# Shaping a minibinder for a winged helix-turn-helix regulator

A phenylalanine sits among leucines and a methionine in a helix near the N terminus of the target, a winged helix-turn-helix transcriptional regulator from unclassified Candidatus Saccharibacteria. The binder is an 85-residue miniprotein. All structures and binding changes here are computed, with nothing measured.

Target: MKDTLDNNIHWQAMTLFTHLKHDLVKFAEQHNLNLSQLQALLSLEPNHPIPMNRLSCMVGCDASYITGVVDKLLALQLITRQESEHDRRIKTIELTEAGVQFREHLIRALSDFSNDYFSAVISSKDTSPTLLDLMNEVAITRQNKLT

Starting binder: MFEEFLSSLSPEEQKEFAERFLEVAARKFPPFVSGDIDDDELEEALEVFDALISQAGDELSEEVRAMLADGRLFYNIVLTARRSR

A model of the two together, with the target as the first chain:
């Protein structure tokens, strides 16, 4: 049982993300979406088709779940799905013109949502390590274990 | 660059890195929302989330994988909102 160290890491991450997740689920529902559908739309860039397996990675869900996400967005006419001419096994996803406009609307609404949420909750000066600092920290730990 | 670093780690080291990264990401998230941390760091964090989810996901517990997915969602929302202005 790794309660002491892992509880601190899991507690901080779980507390922050659980609170935000509940509020974002409500936001997505107000726009006739679930969280995965919202994330998929935000992950797609205008005029930039991507493979479905890439979208699945960006949303953090498995391949079978992403099919349902894509089917919903297709039904809403916010995306198109096409086979690549170069490899018919690859399906690509692209925003429609309506999808671009809806995505821009969601982004503006999310900006208001996130500003309101965090202006009331947390303000901090952060001196936490950068990502590079974290990578170096891990490398030093590996060397110490080998000696 | 990050993919090469992650590939150099053993599965146990990847797990330790993912857990440490989640702790750092949770602490950095409020400054990202306030605008104290710039978009380049947000993009770098998203690349780390993506790499951990794709490369180390099978080695991680369901709990850690769920936290990575949630963290990626929130970081992506903030970056997307900031870059659309």
């Amino acid at each position: 049982m790794k309660d002491t160290l892992d509880n601190n890491i899991h507690w901080q991450a779980m507390t922050l993300f659980t609170h935000l997740k509940h509020d974002l689920v409500k936001f997505a529902e107000q726009h006739n979406l679930n969280l995965s559908q919202l994330q998929a739309l935000l992950s797609l860039e205008p005029n930039h088709p991507i493979p479905m397996n890439r979208l699945s990675c960006m949303v953090g869900c498995d391949a079978s779940y992403i099919t349902g996400v894509v089917d919903k967005l297709l039904a809403l006419q916010l995306i198109t799905r096409q086979e690549s001419e170069h490899d018919r096994r690859i399906k690509t996803i692209e925003l429609t013109e309506a999808g671009v406009q809806f995505r821009e609307h969601l982004i503006r609404a999310l900006s208001d949502f996130s500003n309101d949420y965090f202006s009331a909750v947390i303000s901090s000066k952060d001196t936490s390590p950068t990502l590079l600092d974290l990578m170096n920290e891990v490398a030093i730990t590996r060397q110490n274990k080998l000696t | 660059m990050f993919e090469e670093f992650l590939s150099s780690l053993s599965p146990e080291e990847q797990k330790e890195f993912a857990e440490r990264f989640l702790e750092v990401a949770a602490r950095k998230f409020p400054p990202f929302v306030s605008g104290d941390i710039d978009d380049d760091e947000l993009e770098e964090a998203l690349e780390v989330f993506d790499a951990l989810i794709s490369q180390a996901g099978d080695e991680l517990s369901e709990e850690v994988r769920a936290m990575l997915a949630d963290g990626r969602l929130f970081y992506n929302i903030v970056l997307t909102a900031r870059r659309s202005r």

The starting binder has no reliably modelled placement. Each variant is built on and compared with the working design, the best so far. Substitutions are always in the binder, and target residues are labelled as such.

## E44D/A69L

E44D shortens an acid in helix 3 and A69L enlarges an alanine in helix 4, neither with known contacts. Predicted affinity is lower. The variant also lacks a dependable pose, leaving the loss unexplained.

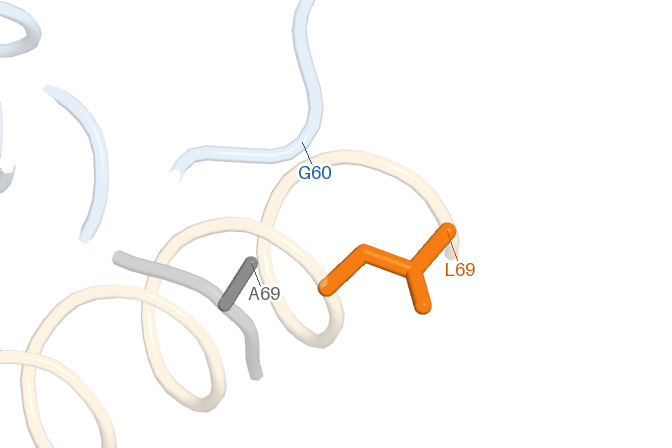
A69L near target G60, with the old side chain gray, the new one orange and target residues blue. The close-ups each come from a single predicted structure, whose polar contacts are dashed; the text goes by what most predictions agree on, which may be fewer bonds.

## I53Y/I77V/A81Q

I53Y adds a ring to helix 3, while I77V trims helix 4 and A81Q adds an amide there. The old residues have no assignable partners. This variant comes out behind in the prediction, again without an interface to interpret.

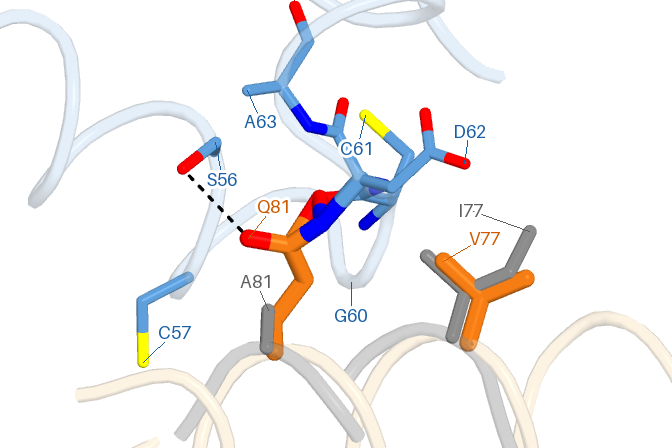
I77V/A81Q near target C57, G60 and D62.

## A45F/A81L

Two alanines without known contacts, in helices 3 and 4, become larger hydrophobes. Predicted affinity is higher, and this becomes the working design. A credible pose appears, with L81 against target I107 and S111, and F45 grazing target L131. Added nonpolar surface probably helps, though the two contributions cannot be separated.

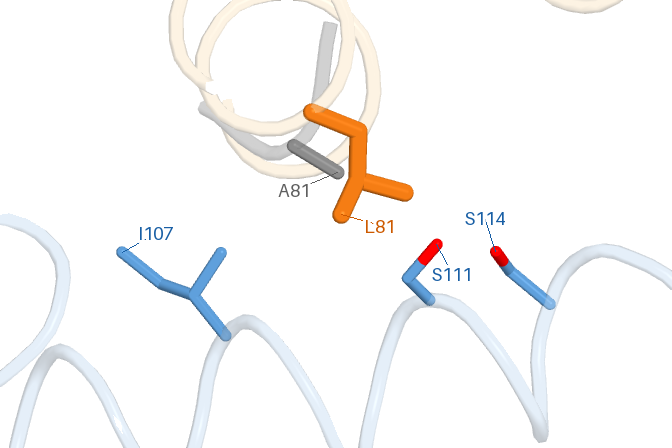
A81L with target I107, S111 and S114.

## F5N/F21L/R27T

F5 in helix 1 rests on target M135. In helix 2, F21 meets target L131 and L134, and R27 hydrogen-bonds to target T127. The variant falls behind in the prediction and its placement becomes uncertain. Exchanging the F5 ring for a polar amide plausibly contributes.

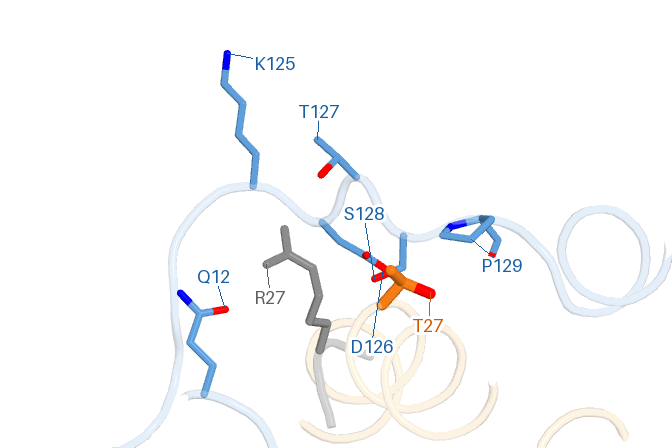
R27T superposed near target D126, T127 and S128.

## D36L/S84H

Loop residue D36 has no consistent partner, and S84 in helix 4 just reaches target I107. Predicted affinity is about the same, so neither substitution is kept. H84 lies against target I107 and L36 brushes target S124, but binder F17 and F21 lose contact with target V138 and L131 respectively, perhaps cancelling any gain.

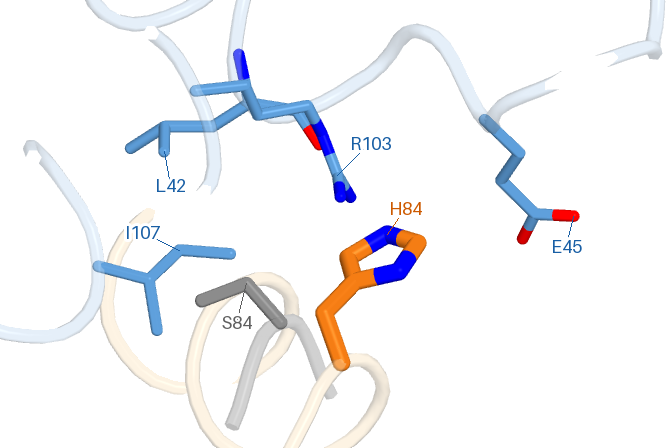
S84H near target E45, R103 and I107.

## F2P/M67T/L73M

F2 in helix 1 touches target L131 and M135. In helix 4, M67 meets target M14, and L73 meets target L24, L35 and Q39. The variant comes out ahead in the prediction and is carried forward. P2 gives up its contacts, T67 adds target A13 and M73 keeps the same partners. Binder F29 now reaches target F17, so better overall seating may be responsible.

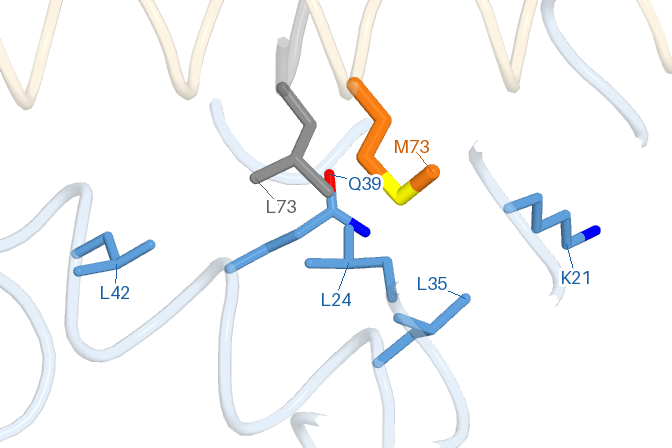
L73M with target L24, L35 and Q39.

## F17L/F45M/I77S

All three old residues make hydrophobic contacts: binder F17 with target L134 and M135, F45 with target L131, and I77 with target L24 and L42. Predicted affinity is much lower, and no dependable pose remains. A serine facing two leucines is a likely liability, as is the loss of ring surface.

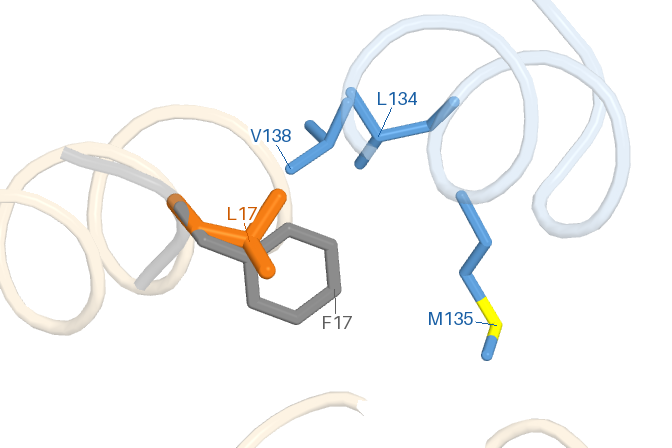
Binder F17L superposed near target L134, M135 and V138.

## E19P/E41Y/D70P

E19 lightly touches target I9 and H10, E41 skims target T130 and L131, and D70 forms a salt bridge with target K21. The prediction puts this variant far behind, with no trustworthy placement. Proline lacks a backbone NH, so placing one in each of helices 2 and 4 probably disrupts them.

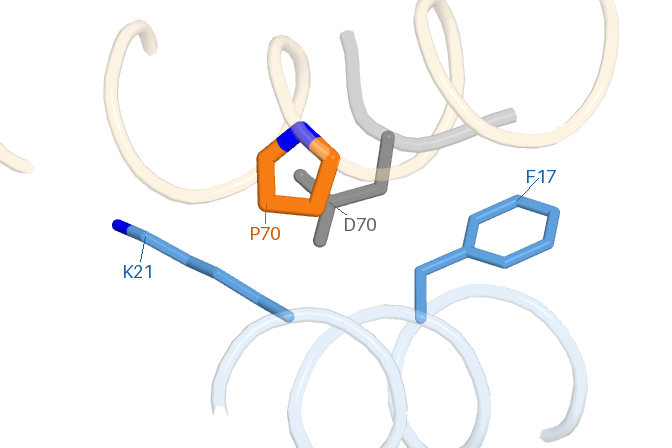
D70P near target F17 and K21.

## F32N/D70Y

F32 in helix 2 lies on target S114 and F118, while D70 pairs with target K21. Predicted affinity is lower. N32 holds no lasting contact, and Y70 touches target K21 without the charge pairing. Either loss could matter.

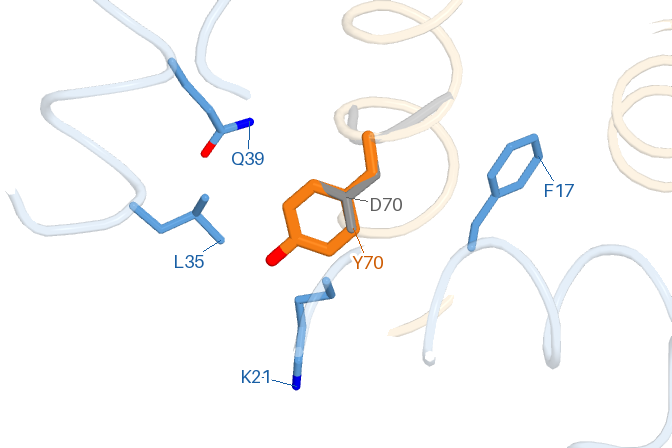
D70Y near target F17, K21 and L35.

## F29L/D70F/F74V

F29 covers target L16, F17 and L20, D70 pairs with target K21, and F74 meets target L20, K21 and L24. The variant comes out behind in the prediction. F70 spreads over target F17, L20, K21 and L24, but V74 keeps only target L20, L29 makes glancing contacts, and binder F32 leaves its partners. The lost packing seems to outweigh the new ring.

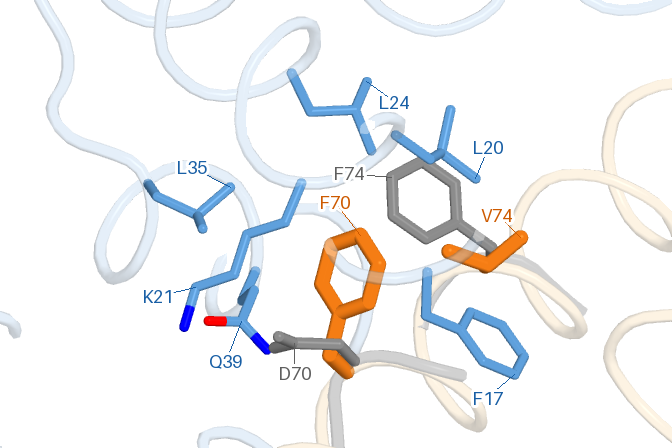
D70F/F74V with target F17, L20, K21 and L24.

## S34V/F74R/S84T

S34 grazes target I122, F74 sits against target L20, K21 and L24, and S84 meets target I107. Predicted affinity is far lower and the pose becomes unreliable. Arginine at 74 is the natural suspect, bringing positive charge to two leucines and a lysine.

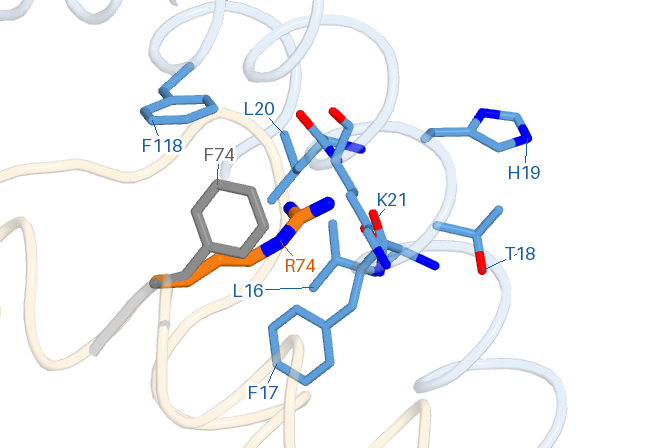
F74R superposed near target F17, L20, K21 and F118.

## L22Y/F32M/E41S

L22 just reaches target A13, F32 rests on target S114 and F118, and E41 skims target T130 and L131. This variant lands well behind in the prediction, without a credible placement. Tyrosine may crowd position 22, or methionine may replace the ring poorly.

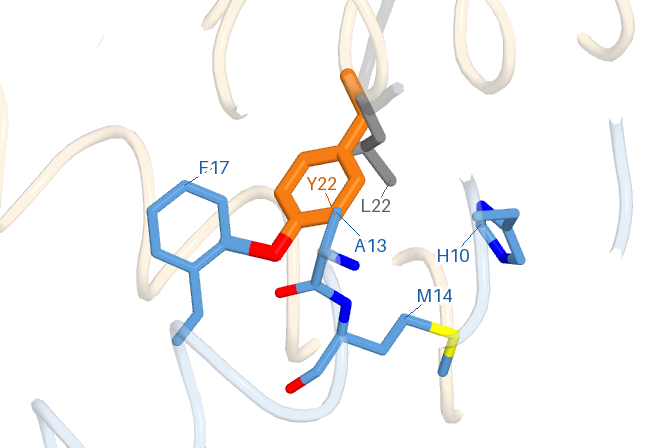
L22Y near target H10, A13, M14 and F17.

## A69K/G71A

In helix 4, A69 has no regular partner and G71 only grazes target F17. Predicted affinity is higher, and both substitutions are kept. K69 stays clear of the target, while A71 sets its methyl against target F17, and binder F74 gains target F17 and F118. Alanine may both fill a small gap and steady the helix.

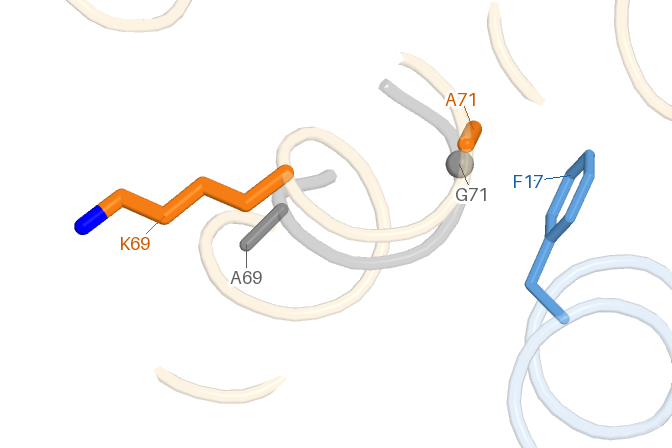
A69K/G71A with target F17.

## R27K/K28R/V48N

R27 brushes target S128, K28 lies against it, and V48 in helix 3 meets target L131. The variant is behind in the prediction. The binder adopts a different pose, in which none of the new residues keeps a partner. Both basic swaps preserve charge, which suggests that side-chain shape or the hydrophobic valine matters.

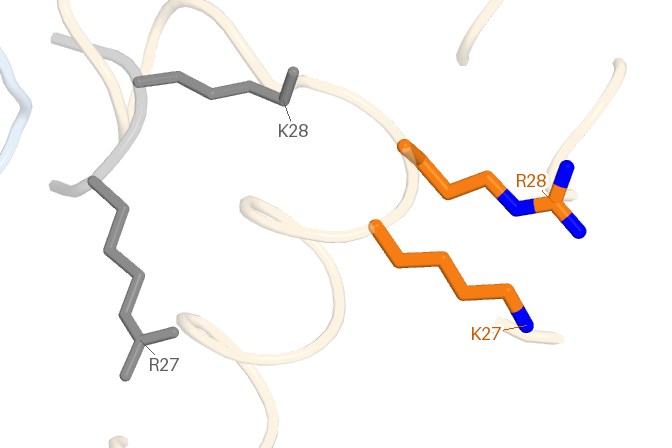
R27K/K28R, with no target residue close enough to draw.

## M1S/R27Q/F29L

M1 makes no stable contact, R27 brushes target S128, and F29 lies on target F17 and L20. Predicted affinity is higher, making this the working design. S1 remains free, Q27 settles against target S128 and L29 moves to target F118. Binder K28 gains a hydrogen bond to target S128, and binder L22 and V24 reach target F17 and L134 respectively. Helix 2 appears to fit more closely.

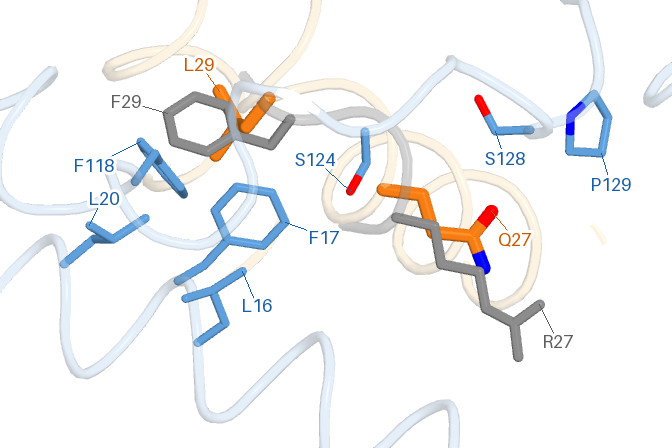
R27Q/F29L with target F17, L20, F118 and S128.

## E23H/A71V

E23 in helix 2 rests on target I9, and A71 on target F17. The prediction places the variant far behind. H23 loses its contact, and although V71 still meets target F17, binder E19, L22 and A26 lose target H10, F17 and A13 respectively. Either the histidine or the bulkier valine may be unseating helix 2.

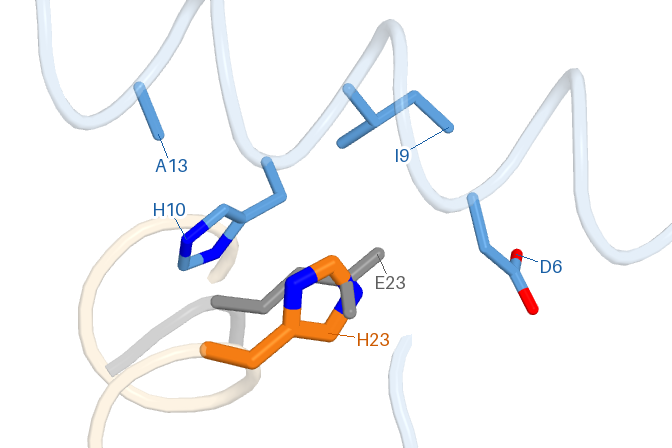
E23H near target I9, H10 and A13.

## K15Q/A56V/S84H

K15 in helix 2 and loop residue A56 have no persistent partners, while S84 meets target I107. Predicted affinity is essentially unchanged, and the working design stands. Q15 and V56 remain unengaged. H84 keeps target I107 and hydrogen-bonds to target E104, a bond that may merely replace one to water.

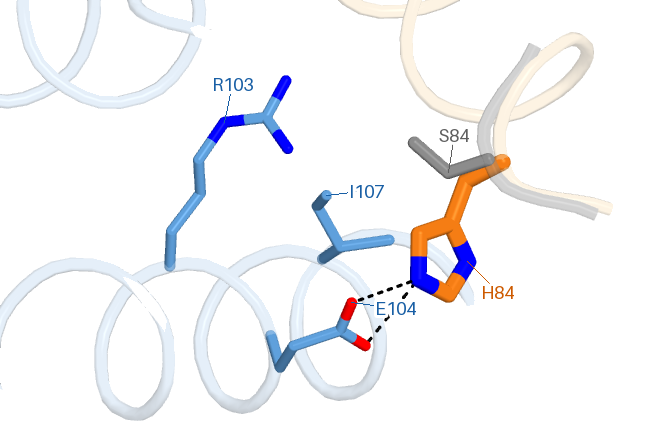
S84H with target R103, E104 and I107.

## D70F/N76K

In helix 4, D70 now touches target K21 without a salt bridge, and N76 just reaches target M58. The variant comes out ahead in the prediction and is adopted. F70 covers target F17, L20, K21, L24 and L35, and K76 hydrogen-bonds to the backbone of target M58. The ring plausibly suits this largely nonpolar patch. Since D70F and F29L have now each appeared in a gain, F74V is the likeliest cause of their earlier setback, although the background differs.

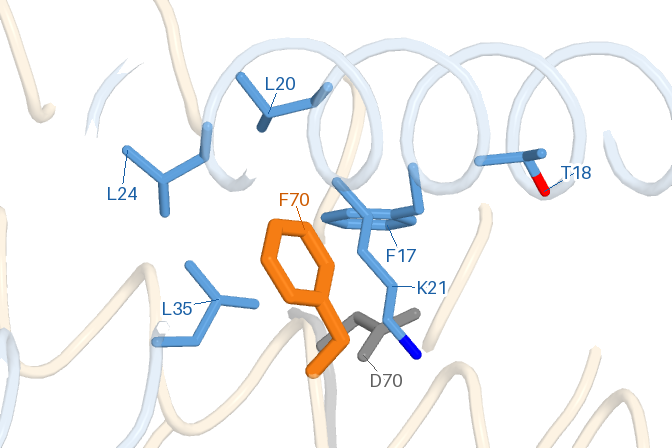
D70F with target F17, L20, K21, L24 and L35.

## E19D/F21L/F45M

E19 lies on target H10, F21 meets target L131, and F45 grazes that same leucine. The variant finishes about level in the prediction and is not kept. D19 retains target H10, L21 shifts to target L134 and M45 disengages. Neither ring seems essential here, which points toward the accompanying substitutions in the earlier losses involving F21L and F45M.

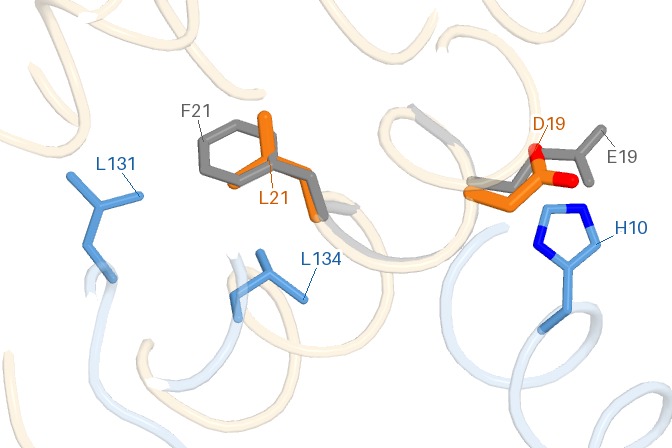
E19D/F21L with target H10, L131 and L134.

## The resulting design

The best design is the D70F/N76K variant, which also carries M1S/F2P/R27Q/F29L/A45F/M67T/A69K/G71A/L73M/A81L. Its predicted affinity is much higher than that of the start, and its interface is modelled with confidence.

Final binder: SPEEFLSSLSPEEQKEFAERFLEVAAQKLPPFVSGDIDDDELEEFLEVFDALISQAGDELSEEVRATLKFARMFYKIVLTLRRSR

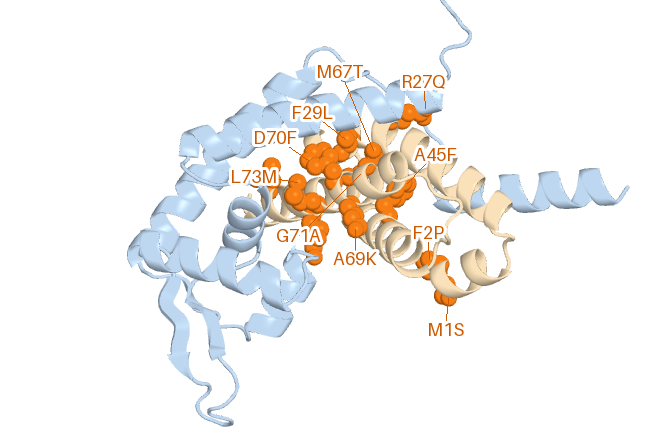
The final complex, with the target pale blue, the binder pale orange and side chains that differ from the start as orange spheres.

## What this target wants

The predictions favor hydrophobic coverage of target F17, L20, L24 and F118 by binder helices 2 and 4. That means phenylalanines at binder 70 and 74, alanine at 71, and nonpolar side chains at 22, 26 and 29. Further along helix 4, binder M73, I77 and L81 cover target L35, L42, I107 and L110. Binder F5, F17, V24 and V48 supply nonpolar partners for target L131, L134, M135 and V138.

Polar residues complete the modelled interface. Binder E13, R20 and K28 form salt bridges with target R142, E137 and D126 respectively, while binder E23 and K76 hydrogen-bond to the target backbone.

The predictions argue against prolines within helices 2 and 4, polar replacements at binder 5, 32, 48, 74 or 77, shrinking F74, and the E23H/A71V pair. Histidine at 84 brings no evident gain. Because every variant combines substitutions, each preference for a single position remains an inference.